# Mutating a minibinder against an MmcQ/YjbR family protein

The target is an MmcQ/YjbR family DNA-binding protein from an unclassified Blastococcus.

Target sequence: MLTWDDVATACLALPGTTEAVSSRGRRRWLVRGKTFVRDRPLHLTDLAELGDAAPTGPILVAYLPDEGARRAMVAAEPEVYFTTAHFDGQPIVQARLEALDARSLTELIAEAWASRAPRGLLGEHPIEEA

Starting binder sequence: SEEMAKVDELIKKAEELVEKLKKSDDEALRQELNEVIQEIAEALAKLRKALARASGRRRRQIKKRISPLIRFFRQLRRFRRRLRRLRERRRRR

Modelled complex:
């Protein structure tokens, strides 16, 4: 099972990334000062909206390029990805950390990092696969 | 079935787009790739709805198609990210 330390390791492997901790003790990762992934528990309004379907484990928030990207991920893999009205109009997806494996976490983090990183930094990221 | 035929059509279209984009990173082709990625996500949603109503052999048939399609969907998104990185690298020069 993946932990927040696993998330930190994957995030911090990417160029220009730092970690911050909120006043409430929640970890988040930034690329050049912009948050791209964070520990974000469900709020009471989220729980009310989801009802019995509400996931009970840790929830990761990731920024995406646009709302279309969010919709595609939720439609393709609803057992992993979801959204609530709190994030309407924002290019953000919520993910069940317990439903991710190391490969899917790395890919989600790469997508989120790329959505928030400055263009110059995007060009410096290694290109590994065909 | 109709859902499965649509999936095959989308895969072929996506594979053709990938080959074209490897040769020329054209904006119109990038938009087509975005559209196909969305259509594949929608096809996955339709397969899941069909799965919920299916039983027996039909259910197993649908399940066998979903996992490879998720992997393909992820591959396309990875390819799109790679193209963007290549564009930004060339732009910096």
């Amino acid at each position: 099972m993946l932990t927040w330390d696993d998330v930190a390791t994957a995030c911090l492997a990417l160029p220009g990334t730092t970690e911050a901790v909120s006043s409430r003790g929640r970890r988040r990762w930034l690329v050049r000062g912009k948050t791209f992934v964070r520990d974000r528990p469900l709020h009471l309004t989220d729980l009310a909206e989801l009802g019995d379907a509400a996931p009970t484990g840790p929830i990761l928030v990731a920024y995406l390029p646009d709302e279309g990207a969010r919709r595609a991920m939720v439609a393709a893999e609803p057992e992993v990805y979801f959204t609530t009205a709190h994030f309407d109009g924002q290019p953000i997806v919520q993910a069940r950390l317990e439903a991710l494996d190391a490969r899917s976490l790395t890919e989600l983090i790469a997508e989120a990092w790329a959505s928030r990183a400055p263009r110059g930094l995007l060009g410096e990221h290694p290109i590994e696969e065909a | 079935s109709e859902e499965m035929a649509k999936v095959d059509e989308l895969i072929k279209k996506a594979e053709e787009l990938v080959e074209k984009l490897k040769k020329s990173d054209d904006e119109a082709l990038r938009q087509e790739l975005n559209e196909v990625i969305q259509e594949i996500a929608e096809a996955l949603a339709k397969l899941r709805k069909a799965l919920a109503r299916a039983s027996g052999r039909r259910r197993r048939q649908i399940k066998k198609r979903i996992s490879p399609l998720i992997r393909f969907f992820r591959q396309l998104r990875r390819f799109r990210r790679r193209l963007r990185r290549l564009r930004e690298r060339r732009r910096r020069r």

All structures here, and all verdicts on whether a mutation strengthens, weakens or maintains binding, come from computation rather than measurement.

## Candidate 1: L44I

Is the L44I candidate predicted to bind less well than the starting design, our first template?

Result: No, it is predicted to bind better. In the binder's second helix, Ile44 rests against the target's Ala76, just as Leu44 does. Isoleucine branches closer to the backbone and may fit this small nonpolar patch more snugly, but the contacts alone do not explain the gain. L44I joins the template.

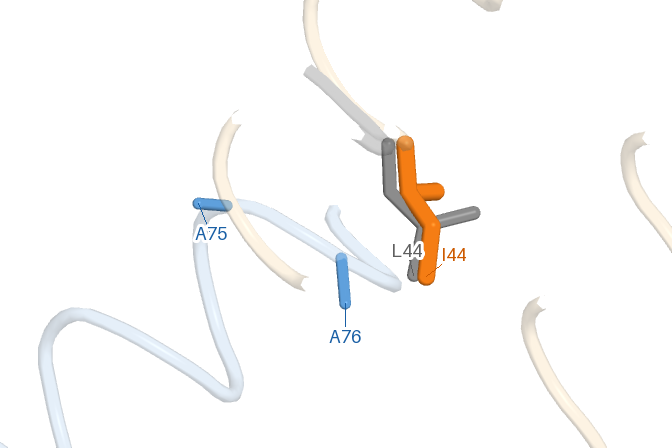
L44I beside target Ala75 and Ala76, with the old side chain gray, the new one orange and target residues blue. Here and below, any dashes link polar atoms that lie close in one sampled model; the text goes by what most predictions agree on, which may be fewer bonds.

## Candidate 2: R48Y, R78K, R84H, E88D

Which way does predicted affinity move with R48Y, R78K, R84H and E88D?

Result: Sharply downward, and no reliable complex emerges. In the template, the binder's Arg48 hydrogen-bonds to the target's Ala76 backbone, touches Pro78 and forms a salt bridge with Glu79. Tyrosine lacks the charge for that bridge. The other mutations shorten third-helix side chains that reach target Glu107, Ala114 and Arg119, so no single change can be blamed. The template stays.

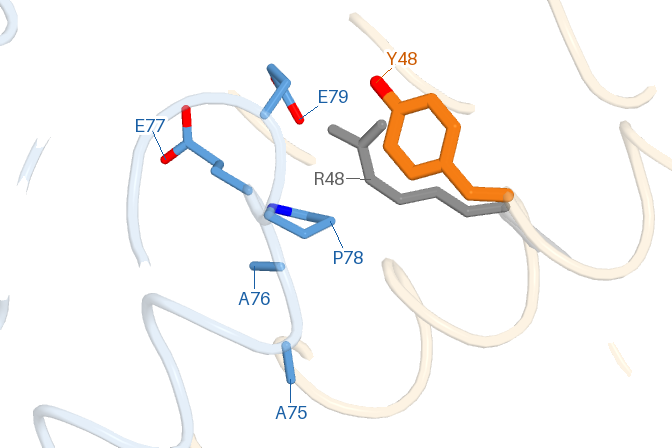
R48Y, overlaid on the template's pose, with target Ala76, Pro78 and Glu79.

## Candidate 3: R92H

If we introduce R92H, does modelled binding go down?

Result: No, it holds about steady. Near the binder's C-terminus, Arg92 forms a salt bridge with target Glu124 and a hydrogen bond to the Gly123 backbone. His92 gives these up and lies against target Arg119 and Gly120. Exposed pairings at an interface's edge often contribute little, which may explain the tolerance. The template keeps Arg92.

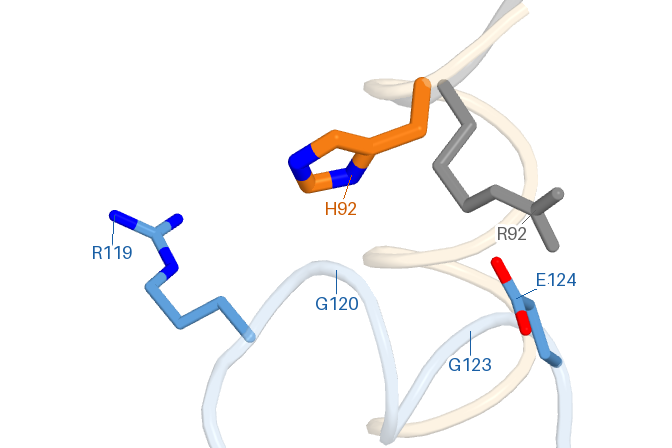
R92H with target Arg119, Gly120, Gly123 and Glu124.

## Candidate 4: R48P, R77H, R81T, R89T

Are R48P, R77H, R81T and R89T expected to hurt the binder's grip?

Result: Yes, predicted binding weakens greatly, with no dependable placement on the target. In the template, binder Arg77 and Arg81 pair with target Glu111, Arg48 pairs with Glu79, and Arg89 touches Gly123. Stripping positive charge opposite an acidic surface is a plausible cause, and proline may also distort the second helix. None of these mutations is kept.

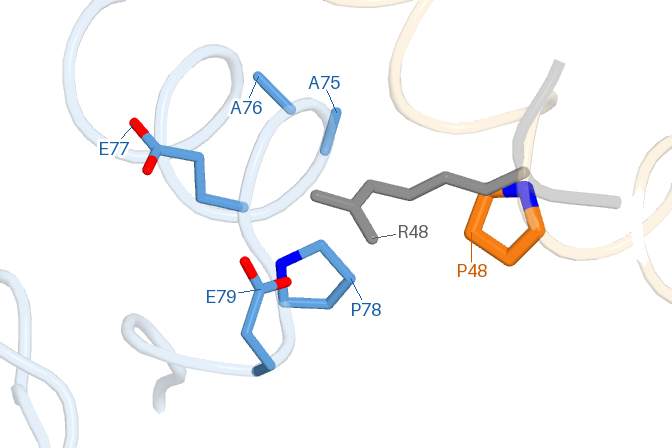
R48P, superimposed on the template's pose, near target Ala76, Pro78 and Glu79.

## Candidate 5: Q38L, R48M, E88Q, R91W

Do Q38L, R48M, E88Q and R91W make the modelled binder less effective?

Result: Yes, far less effective, and its position becomes uncertain. Leucine cannot reproduce binder Gln38's hydrogen bond to the target's Gly68 backbone. Met48 and Gln88 lack the charges that pair with target Glu79 and Arg119, respectively. Trp91 removes a positive charge near that same arginine, but any relief is evidently insufficient. The template is unchanged.

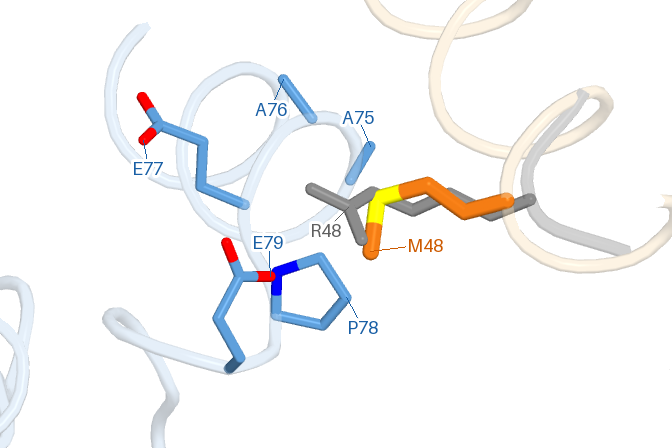
R48M, placed in the template's pose, facing target Ala76, Pro78 and Glu79.

## Candidate 6: F73D

Would the F73D candidate be predicted to bind less well than the template?

Result: Yes, much less well, with no trustworthy binding arrangement. Phe73, in the binder's third helix, covers target Ala72 and Ala76. Aspartate replaces a broad nonpolar ring with a short, charged group that is costly to bury. Since this mutation stands alone, it strongly suggests that the alanine patch needs hydrophobic cover. Phe73 stays.

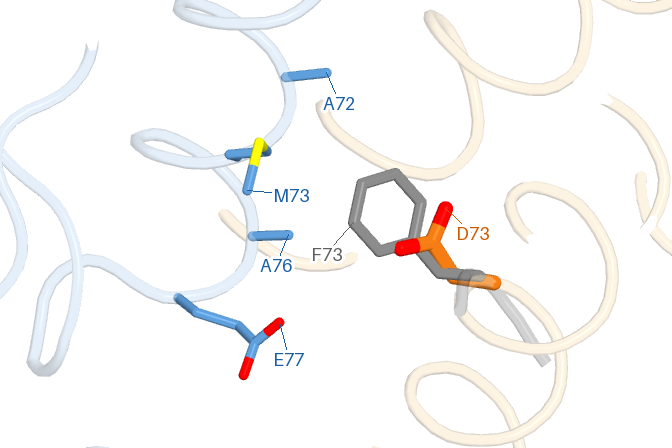
F73D, overlaid on the template's pose, with target Ala72, Met73, Ala76 and Glu77.

## Candidate 7: I40V

In which direction does computed affinity move with I40V?

Result: It stays about level. Neither isoleucine nor valine at this second-helix position makes lasting contact with the target, so trimming a methyl group plausibly matters little. The binder's Phe73 picks up a contact with target Met73, without a clear benefit. The template retains Ile40.

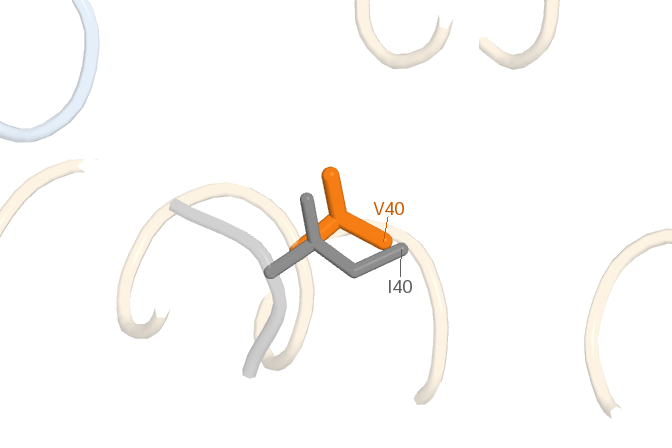
I40V, with no target residue near enough to be drawn.

## Candidate 8: R74Y, R77Y, R81N, R92S

If we make R74Y, R77Y, R81N and R92S, does predicted binding drop?

Result: Yes, steeply, and no convincing complex forms. Each replaced binder arginine has an acidic target partner: Arg74 has Glu77, Arg77 and Arg81 share Glu111, and Arg92 has Glu124. Neutral replacements cannot make these salt bridges. Candidate 3 tolerates losing Arg92, so the others are likelier causes. The template stands.

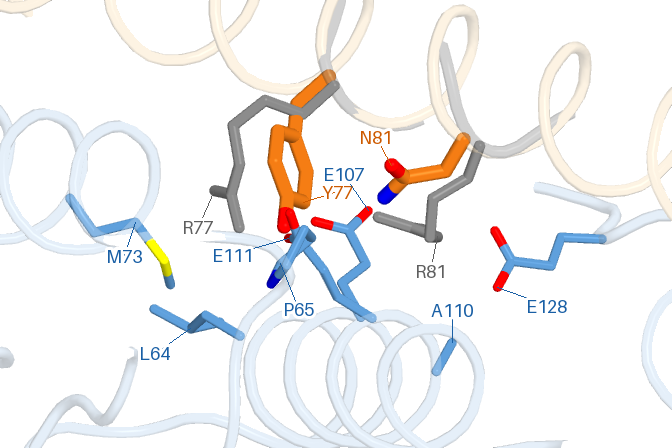
R81N and R77Y, superimposed on the template's pose, near target Met73, Glu107 and Glu111.

## Candidate 9: E35A, Q75E, R78Y, R85I

Would E35A, Q75E, R78Y and R85I loosen the binder's predicted hold?

Result: No, they are predicted to improve it. Binder Gln75 has no stable target partner, whereas Glu75 forms a salt bridge with target Arg103. Binder Arg78 pairs with target Glu107 but sits near the like-charged Arg103. Tyr78 lies against both without that repulsion, and binder Arg82 now pairs with Glu107, though it too approaches Arg103.

Binder Ile85 trades arginine's hydrogen bond to the target's Pro126 backbone for packing against His125 and Ile127. Position 35 stays clear of the target. Better charge matching and nonpolar contact with the loop may both help, but no mutation is isolated. All four enter the template.

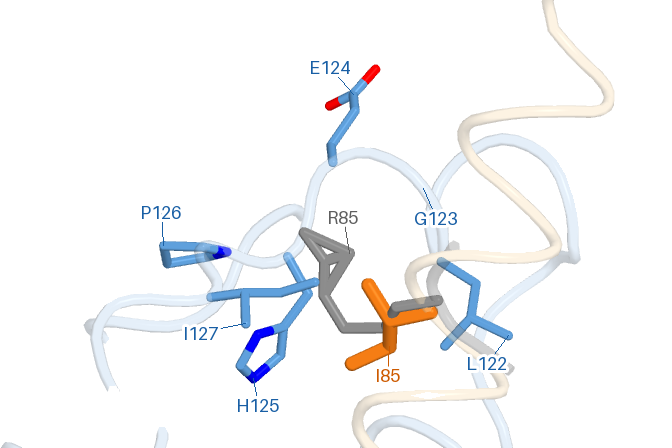
R85I beside the target stretch from Leu122 to Ile127.

## Candidate 10: E75L, R77K, Y78F, R84Q

Do E75L, R77K, Y78F and R84Q leave the binder less effective in the model?

Result: Yes, less effective. Binder Leu75 loses the salt bridge to target Arg103, and Phe78 leaves Arg103 and Glu107 for Glu128 and Ala130. Lys77 only grazes target Met73 and Glu111, where arginine packs and forms a salt bridge. Gln84 touches target Leu122, and binder Arg80 gains a bridge to Glu111, but these apparently fail to compensate. The template is retained.

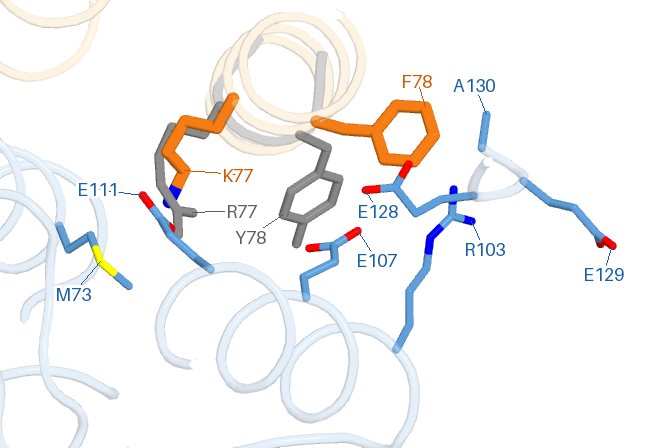
Y78F and R77K with target Met73, Arg103, Glu107, Glu111, Glu128 and Ala130.

## Candidate 11: I70N, F73V, R81Y, R91W

Is the candidate with I70N, F73V, R81Y and R91W expected to bind less well than the template?

Result: Yes, far less well, and it cannot be placed reliably. In the template, binder Ile70 rests on target Glu77, Phe73 covers Ala72, Met73 and Ala76, Arg81 pairs with Glu107, and Arg91 touches Arg119. Valine may be too small for the nonpolar patch, and Tyr81 lacks a positive charge, but the effects cannot be separated. Nothing carries forward.

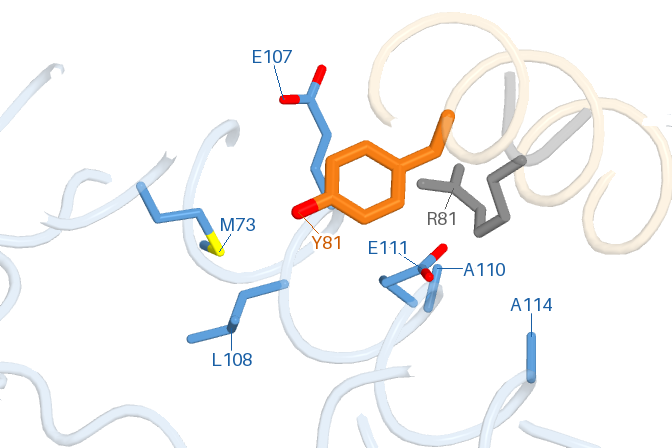
R81Y with target Glu107, Ala110, Glu111 and Ala114.

## Candidate 12: Q38N, R48L, R77Q, R92A

Where does predicted affinity go with Q38N, R48L, R77Q and R92A?

Result: Far downward, without a credible bound arrangement. The binder's shorter Asn38 may not reach the target's Gly68 backbone, and the other mutations remove partners for target Glu79, Glu111 and Glu124. Every Arg48 replacement so far accompanies a large predicted loss, though always alongside other mutations. The template remains.

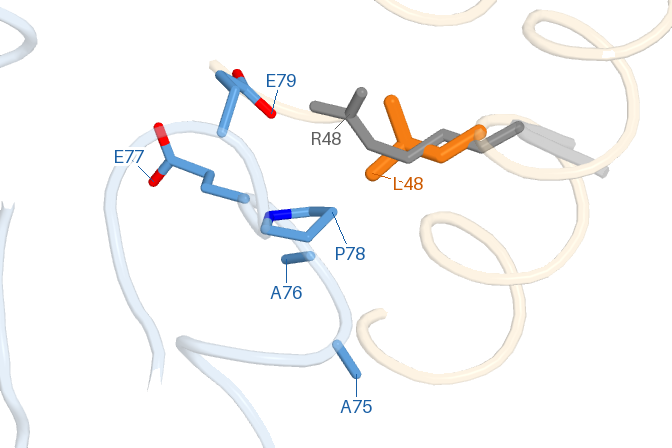
R48L, overlaid on the template's pose, near target Ala76, Pro78 and Glu79.

## Candidate 13: E75A, R82V, L86A, R89A

If we introduce E75A, R82V, L86A and R89A, does computed binding fall?

Result: Yes, it drops. Binder Ala75 loses the salt bridge to target Arg103, and Val82 exchanges a bridge to Glu107 for contact with Ile127. Ala86 no longer reaches Ile127, while Ala89 forfeits hydrogen bonds to the target's Gly123 and His125 backbone. Binder Tyr78 also shifts away from Arg103 and Glu107. The cost is probably shared, and the template stays.

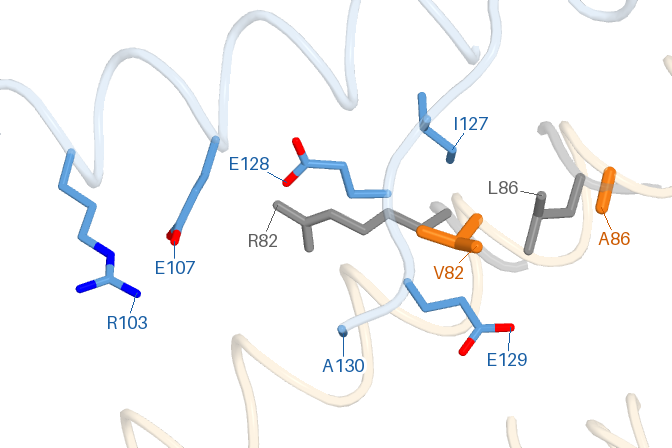
R82V and L86A with target Arg103, Glu107 and Ile127.

## Candidate 14: R81K

Is R81K expected to weaken the binder's grip?

Result: No, predicted binding holds roughly steady. Binder Lys81 keeps the salt bridge to target Glu107 and still lies along Ala110 and Glu111, losing only the contact with Ala114. A long, positively charged side chain appears sufficient here. With no clear gain, the template keeps Arg81.

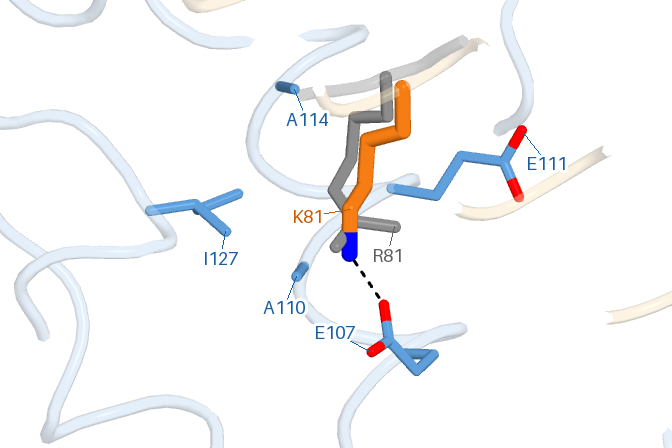
R81K with target Glu107, Ala110, Glu111 and Ala114.

## Candidate 15: R77Y

Does R77Y make the binder less effective in the prediction?

Result: Yes, much less effective. Binder Arg77 lies against target Met73 and pairs with Glu111. Tyr77 instead touches Ala69 and hydrogen-bonds to its backbone. Elsewhere, binder Arg82 loses its bridge to Glu107, while Arg92 gains a hydrogen bond to the target's Gly120 backbone. The new bonds seem a poor substitute for arginine's reach and charge, so Arg77 stays.

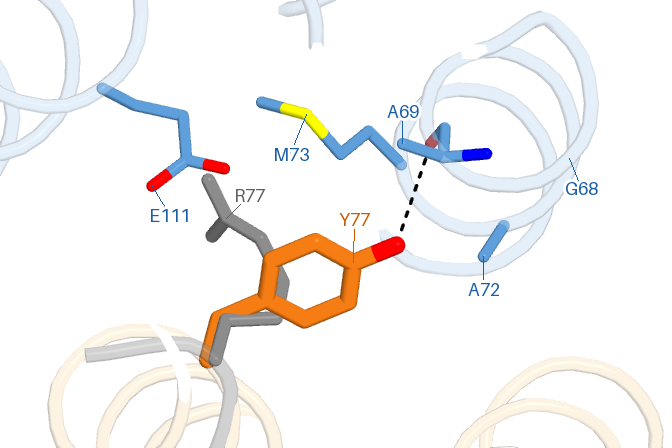
R77Y with target Ala69, Met73 and Glu111.

## Candidate 16: R81Q

Would the R81Q candidate be predicted to bind less well than the template?

Result: Yes, less well. Binder Gln81 touches target Glu111 and Ala114 but loses the Glu107 salt bridge. Binder Tyr78 also loses contact with Arg103 and Glu107, although Arg80 gains a bridge to Glu111. Since lysine is tolerated and glutamine is not, positive charge probably matters at position 81. The mutation is dropped.

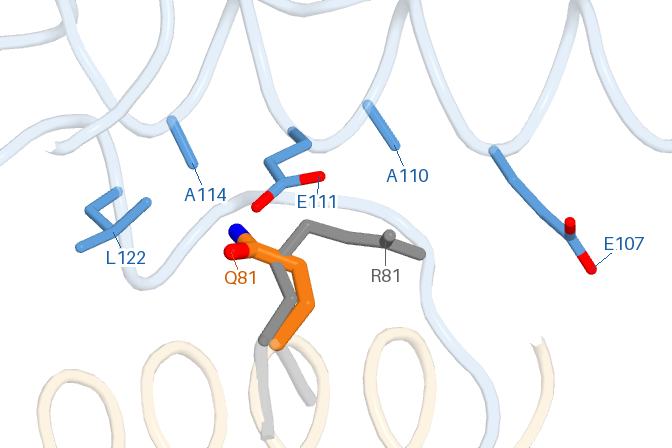
R81Q with target Glu107, Ala110, Glu111 and Ala114.

## The resulting design and what the target favors

The best design is candidate 9, carrying E35A, L44I, Q75E, R78Y and R85I. It is predicted to bind better than the starting design, with a confidently modelled interface.

Final binder sequence: SEEMAKVDELIKKAEELVEKLKKSDDEALRQELNAVIQEIAEAIAKLRKALARASGRRRRQIKKRISPLIRFFRELRYFRRRLRILRERRRRR

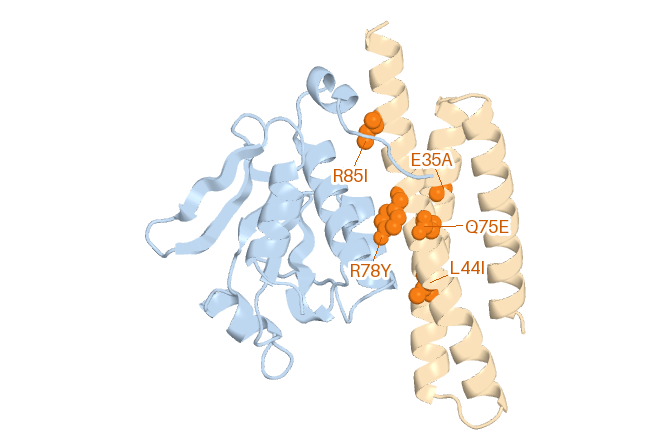
The final complex, with the target pale blue, the binder pale orange and side chains that differ from the start as orange spheres.

The predictions favor nonpolar cover for the target's Ala72, Met73 and Ala76, supplied by binder Phe73 and by isoleucine rather than leucine at 44. They also favor long, positive side chains facing target Glu111 and Glu107: arginine at binder position 77, and arginine or lysine at 81. Binder Arg48 and Arg74, paired with target Glu79 and Glu77, look worth keeping, although neither is tested alone.

Supported only as a group are binder Glu75 and Tyr78 beside target Arg103, and Ile85 against the His125 and Ile127 loop, where Leu86 and Arg89 add contacts. Binder positions 40 and 92 tolerate valine and histidine, respectively. The predictions argue against aspartate at 73, tyrosine at 77, a neutral side chain at 81, and removing several of the binder's salt-bridging arginines at once.